The target is Gar1, an H/ACA RNA-protein complex component from Methanobrevibacter: MSMNYLGTVLHISNSGKLIARSNTTPPSGAFIYNNDKNKVGKIANVFGPTKKPFIAINLFKSVDKNSFLSADDLYVSLNSQKRKRRGQHGKKKKKKN

The starting binder is an antibody Fv: VH: QVQLQQSGAELVKPGASVKLSCKASGYNFTDYLLYWVKQRPGQGLEWIGEIIPSSGEANFNEKFKSKATLTVDKSSSTAYMQLSSLTSEDSAVYYCTRFRKRTYWGQGTLVTVSA VL: DIQMTQSPASLSVSVGETVTITCRASENIGEGLAWYQQKQGKSPQLLVYAAELLADGVPSRFSGSGSGTQYSLKINSLQSEDFGSYYCQHYYNLPFTFGGGTKLEIK

The site combines Gar1 strands around Tyr5 and Asp73 with loops bearing Asn23, Asn35 to Asn38, and Lys52. Initially, the heavy chain (HC) holds Asp36 and Lys37, while the light chain (LC) lies against Asn4 and Tyr5. Binder residues are marked HC or LC, unmarked residues belong to Gar1, and numbering is sequential along each chain. All structures, and all gains or losses in binding, are computed rather than measured.

## Mutant 1: HC 99, LC 31

HC Phe99Arg + LC Glu31Gly is predicted to improve binding over the start. In CDR-H3, HC Arg99 forms a salt bridge with Asp73, where phenylalanine offered only a backbone hydrogen bond to Asn35. LC Gly31 gives up contacts with Asn23 and Lys52, and HC Lys101 loses its bridge to Asp72. The new charge pair may outweigh those losses. This becomes the running best.

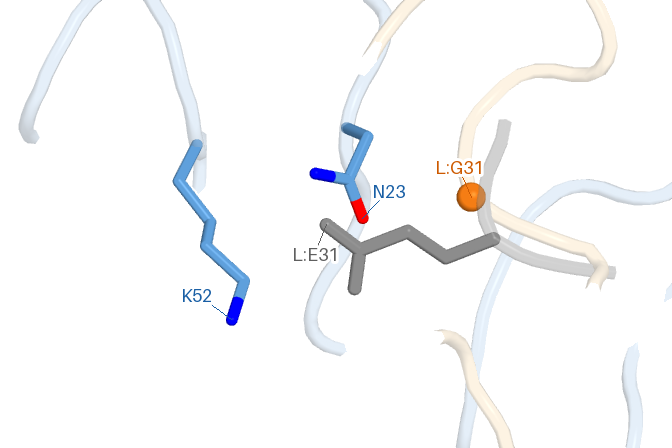
LC Glu31Gly near Asn23 and Lys52, with the old side chain gray, the new orange and target residues blue. The close-ups each come from a single predicted structure, whose polar contacts are dashed; a bond that most other predictions lack is treated as absent in the text.

## Mutant 2: HC 32 and 101, LC 53

HC Tyr32His + HC Lys101Arg + LC Leu53Ile outperforms the running best in silico. HC Arg101 rests against Leu69, whereas lysine only grazed Ala71, so its longer reach may help. HC His32 and LC Ile53 make only faint contact, like their predecessors. All three edits carry forward.

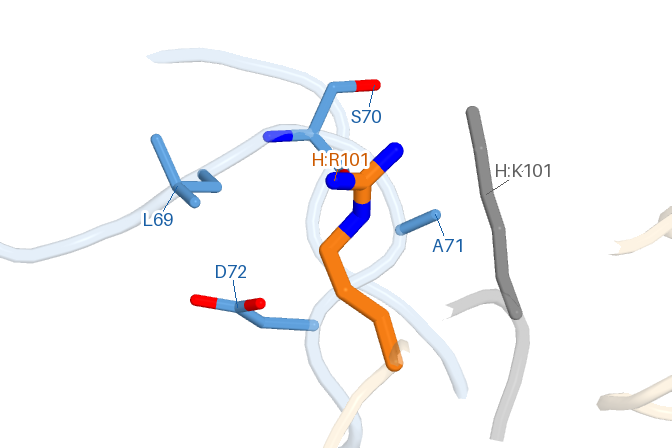
HC Lys101Arg beside Leu69, Ser70, Ala71 and Asp72.

## Mutant 3: HC 33, 55 and 103, LC 96

HC Leu33Val + HC Ser55Asp + HC Thr103Ser + LC Phe96Tyr is superior by the score. The hydroxyl added at LC 96, in CDR-L3, hydrogen-bonds to Lys37, a plausible source of the gain. HC Val33 preserves leucine's contacts with Asp36 and Lys37, and the other two positions have no lasting contact. Elsewhere, LC Tyr49 gains a hydrogen bond to the Ala71 backbone. This is the new running best.

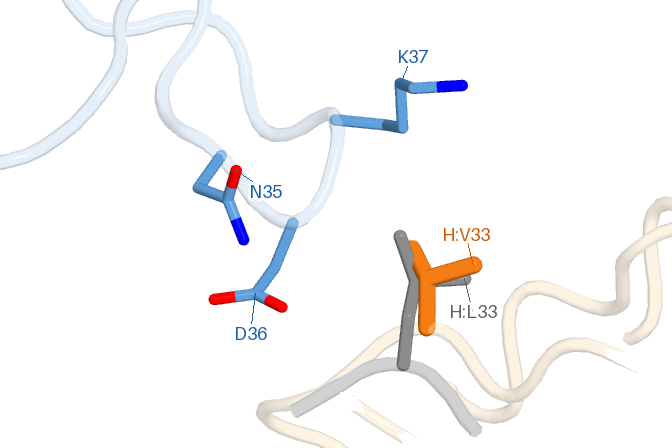
HC Leu33Val beside Asn35, Asp36 and Lys37.

## Mutant 4: HC 100 and 101, LC 91 and 93

HC Arg100His + HC Arg101Lys + LC Tyr91Glu + LC Asn93Leu is far less likely to bind, by the model, and is dropped. No reliable pose emerges. LC Tyr91 had lain against Tyr5, Asp73 and Tyr75, so glutamate would remove a ring and bring negative charge near Asp73, though the other edits may share responsibility.

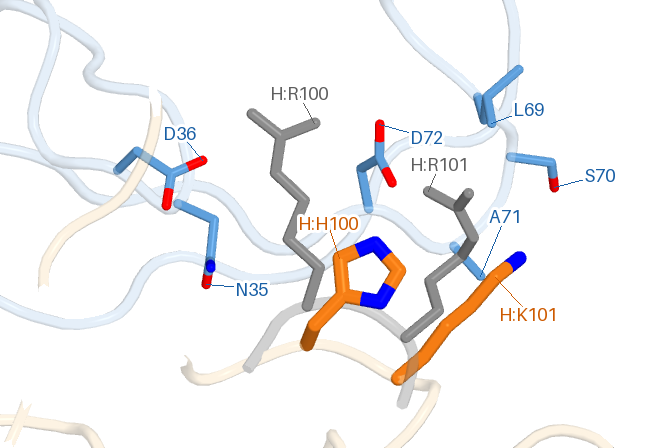
HC Arg101Lys + HC Arg100His laid onto the earlier pose, near Asn35, Leu69 and Asp72.

## Mutant 5: HC 50, LC 49, 92 and 96

HC Glu50Lys + LC Tyr49Thr + LC Tyr92Phe + LC Tyr96Phe is predicted to impair binding. Lys37 loses both its salt bridge to HC 50 and its hydrogen bond to LC 96, although HC Glu57 pairs with it in the shifted pose. LC Thr49 loses hold of Ala71 and Asp73, and LC Phe92 keeps its packing but no longer hydrogen-bonds to Asn4. The running best stands.

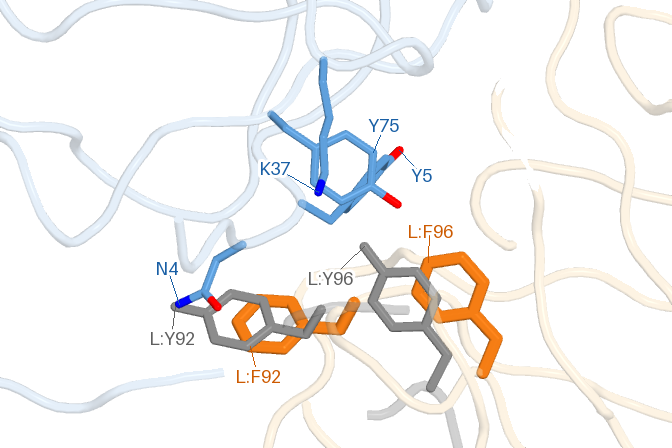
LC Tyr92Phe + LC Tyr96Phe with Asn4, Tyr5, Lys37 and Tyr75.

## Mutant 6: HC 100 and 101

HC Arg100Asn + HC Arg101Tyr underperforms in silico and is set aside. HC Asn100 only brushes Asn35, while HC Tyr101 trades the Asp72 salt bridge for a hydrogen bond and leaves Leu69. The pose moves, and LC Tyr49 and LC Tyr91 lose hydrogen bonds to Ala71 and Asp73, which may add to the cost.

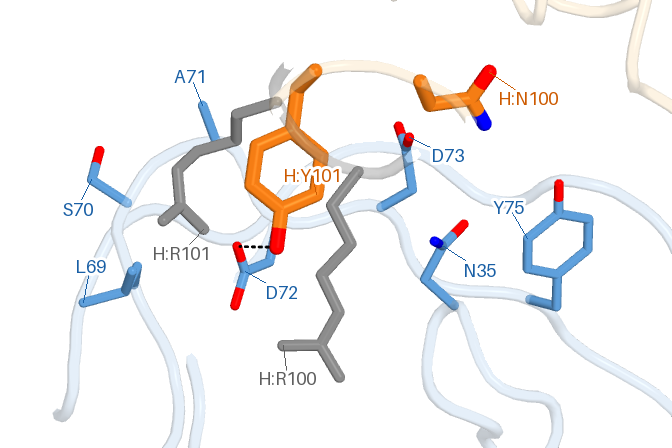
HC Arg101Tyr + HC Arg100Asn near Asn35, Leu69, Asp72 and Asp73.

## Mutant 7: HC 54, LC 50 and 53

HC Ser54Asn + LC Ala50Pro + LC Ile53Val is far inferior by the score and is discarded. LC Pro50 touches Thr8, but the shorter LC Val53 loses Thr8 and Ala71. HC Asn54 finds no partner. Proline's rigidity might distort CDR-L2, as the pose shifts, but these modest contact changes hardly explain so large a drop.

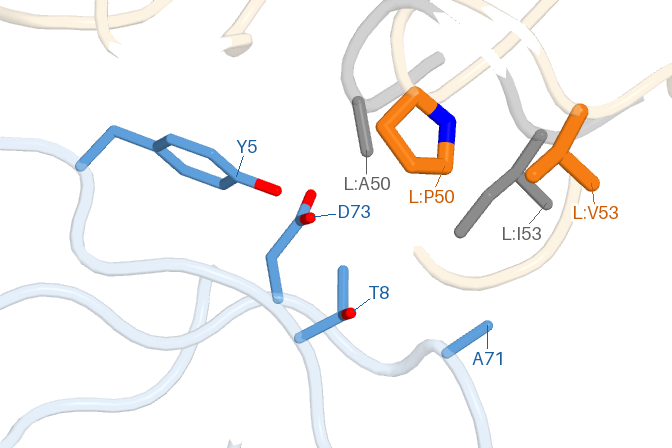
LC Ala50Pro + LC Ile53Val near Tyr5, Thr8, Ala71 and Asp73.

## Mutant 8: HC 99 and 100, LC 32 and 49

HC Arg99Asp + HC Arg100Tyr + LC Gly32Trp + LC Tyr49Phe is predicted to impair binding severely. HC Asp99 puts like charge beside Asp73, replacing attraction with probable repulsion. HC Tyr100 and LC Phe49 lose their contacts. LC Trp32 spreads across Tyr5 to Gly7, Ser22 and Asn23, but the binder shifts and loses its Asp72 bridge. Nothing is kept.

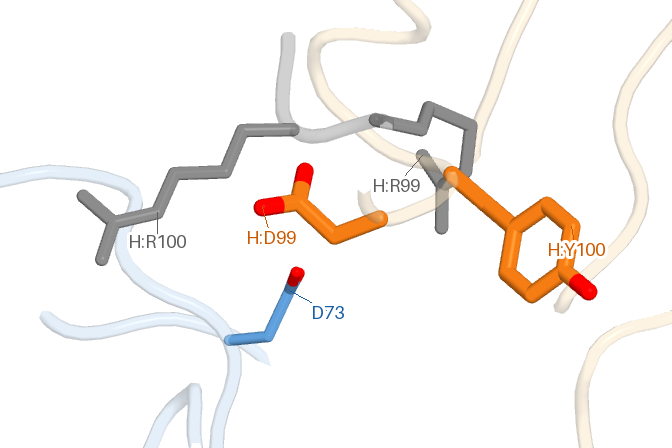
HC Arg100Tyr + HC Arg99Asp near Asp73, with the old binder laid onto the new pose.

## Mutant 9: LC 32, 49, 93 and 96

With LC Gly32His + LC Tyr49Lys + LC Asn93Leu + LC Tyr96Gln, binding is far less likely, by the model. No dependable pose remains to explain why. The edits remove tyrosines that hydrogen-bonded to Ala71 and Lys37 and add bulk near Tyr5, any of which could matter. The running best is unchanged.

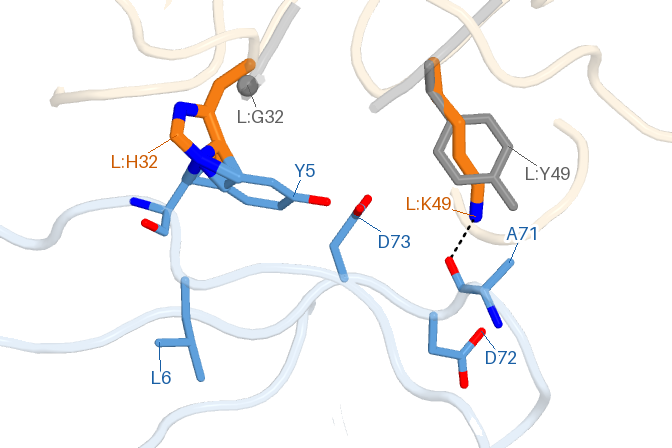
LC Tyr49Lys + LC Gly32His with Tyr5, Ala71 and Asp73.

## Mutant 10: HC 101, LC 32 and 92

HC Arg101Met + LC Gly32Trp + LC Tyr92Asn underperforms badly in silico and is rejected. Methionine cannot bridge to Asp72, and LC Asn92 retains only the backbone pairing with Tyr5. Tryptophan again makes broad contact, yet HC backbone bonds to Asn35 and Asp36 disappear. Its bulk may lever the binder out of position.

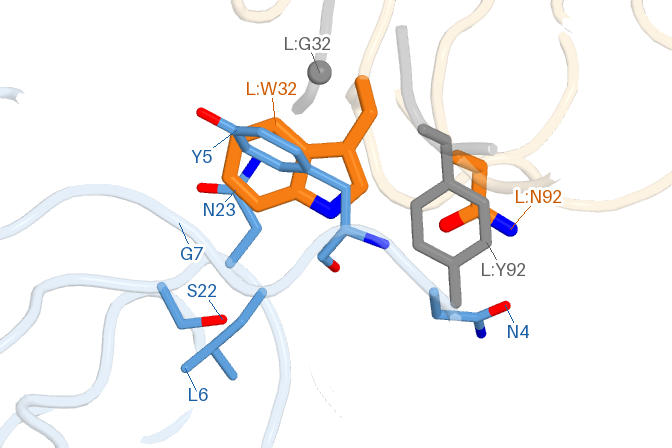
LC Gly32Trp + LC Tyr92Asn beside Asn4, Tyr5, Ser22 and Asn23.

## Mutant 11: HC 100 and 101, LC 49 and 91

HC Arg100Ser + HC Arg101Phe + LC Tyr49His + LC Tyr91Phe is predicted to leave binding about the same. HC Ser100 loosens contact with Asn35, and HC Phe101 keeps Ala71 but loses the Asp72 bridge. Others seem to compensate: HC Arg102 takes over Leu69, LC His49 hydrogen-bonds to Asp73, and LC Phe91 still lies against Tyr5. With no clear gain, the running best stays.

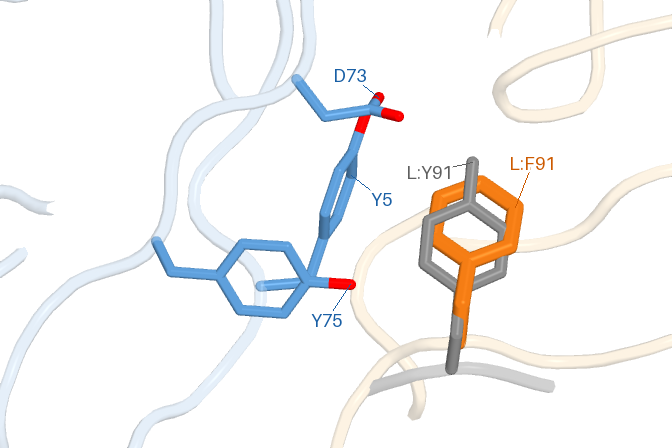
LC Tyr91Phe among Tyr5, Asp73 and Tyr75.

## Mutant 12: HC 100, LC 32 and 92

By the score, HC Arg100Tyr + LC Gly32Phe + LC Tyr92Asn is far inferior, and it goes no further. The model cannot place it with confidence. Crowding at LC 32 and loss of the LC 92 ring against Asn4 and Tyr5 are possible causes.

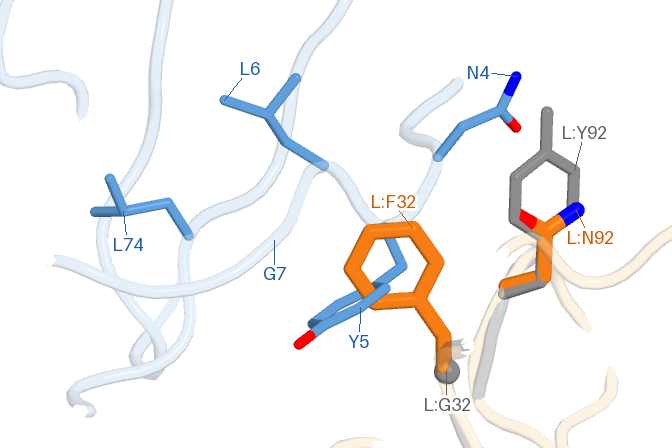
LC Gly32Phe + LC Tyr92Asn laid onto the earlier pose, beside Asn4, Tyr5 and Leu6.

## Mutant 13: HC 99 and 100, LC 91

HC Arg99Pro + HC Arg100Tyr + LC Tyr91Phe is predicted to impair binding greatly. Proline loses both the Asp73 bridge and the backbone bond to Asn35. HC Tyr100 gains contacts with Asp73 and Tyr75, but in the altered pose HC Val33 stops packing against Asp36 and Lys37. LC Phe91 was tolerated in mutant 11, so suspicion falls on the HC edits. None carries forward.

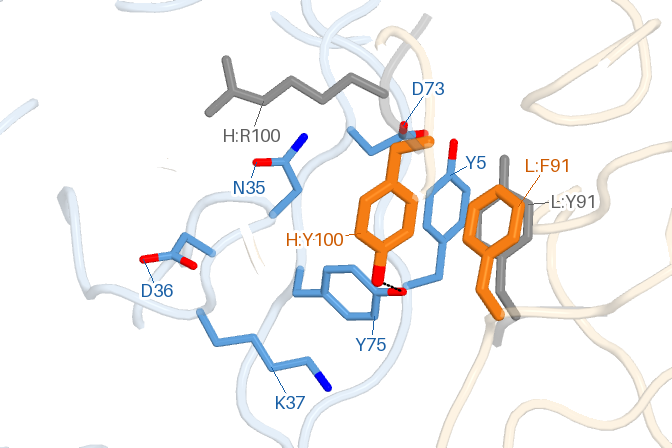
HC Arg100Tyr + LC Tyr91Phe near Tyr5, Asn35, Asp73 and Tyr75.

## Mutant 14: HC 99, LC 31

HC Arg99Phe + LC Gly31Glu, which reverses mutant 1, underperforms the running best in silico and is not adopted. LC Glu31 regains Asn23 and Lys52, but LC Glu52 loses its own bridge to that lysine, and HC Phe99 forfeits the Asp73 bridge. This again suggests that HC Arg99 is useful, though the two edits are never separated.

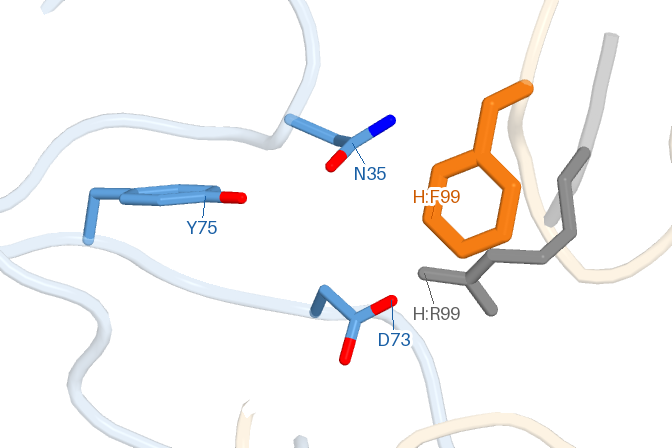
HC Arg99Phe near Asn35, Asp73 and Tyr75.

## Mutant 15: HC 54 and 100, LC 30 and 92

HC Ser54Leu + HC Arg100Lys + LC Gly30Arg + LC Tyr92Thr is less likely to bind, by the model, and is left behind. LC Arg30 adds contact with Thr24, but LC Thr92 loses Asn4, HC Lys100 leaves Asn35, and HC Leu54 finds no partner. The pose shifts, and the one added edge contact apparently cannot offset the losses.

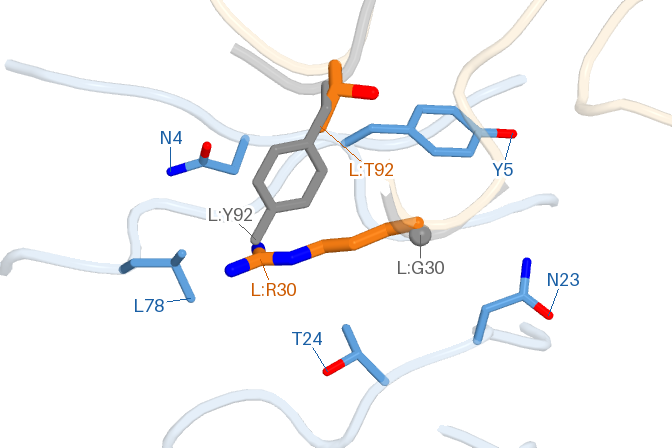
LC Tyr92Thr + LC Gly30Arg beside Asn4, Tyr5, Asn23 and Thr24.

## What Gar1 wants

The overall best is mutant 3, carrying the edits of mutants 1 to 3. It is predicted to bind far better than the start, with a confidently modelled interface: VH: QVQLQQSGAELVKPGASVKLSCKASGYNFTDHVLYWVKQRPGQGLEWIGEIIPSDGEANFNEKFKSKATLTVDKSSSTAYMQLSSLTSEDSAVYYCTRRRRRSYWGQGTLVTVSA VL: DIQMTQSPASLSVSVGETVTITCRASENIGGGLAWYQQKQGKSPQLLVYAAEILADGVPSRFSGSGSGTQYSLKINSLQSEDFGSYYCQHYYNLPYTFGGGTKLEIK

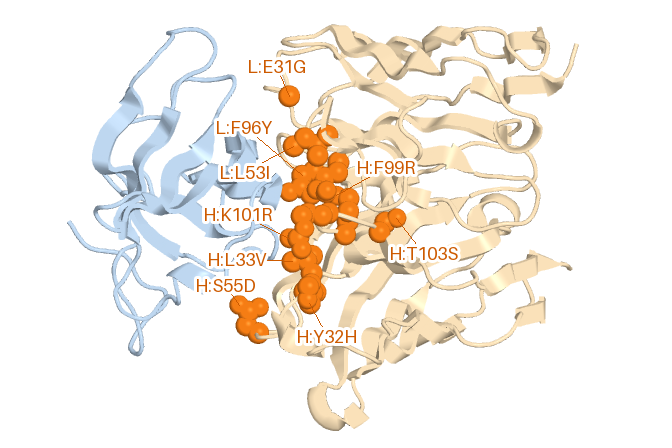
The final complex, with Gar1 pale blue, the binder pale orange and side chains that differ from the start as orange spheres.

The predictions favor complementary charges: arginine at HC 99 for Asp73, and glutamate at HC 50 for Lys37, backed by the LC Tyr96 hydroxyl. HC Val33 holds the same loop through packing and a backbone bond. They also favor aromatic rings at LC 91 and 92 against Tyr5, with tyrosine at LC 92 to reach Asn4.

HC Arg100, HC Arg101 and LC Tyr49 cover Asn35 and the stretch from Leu69 to Asp73, but they seem replaceable when neighbors compensate.

The model disfavors negative charge near Asp73, bulky rings at LC 32, tyrosine at HC 100, and proline at HC 99 or LC 50. Each appears only alongside other edits, so these are patterns rather than isolated effects. Extra contacts seem to offer little when the binder shifts and loosens its hold on the Asn35 to Lys37 loop.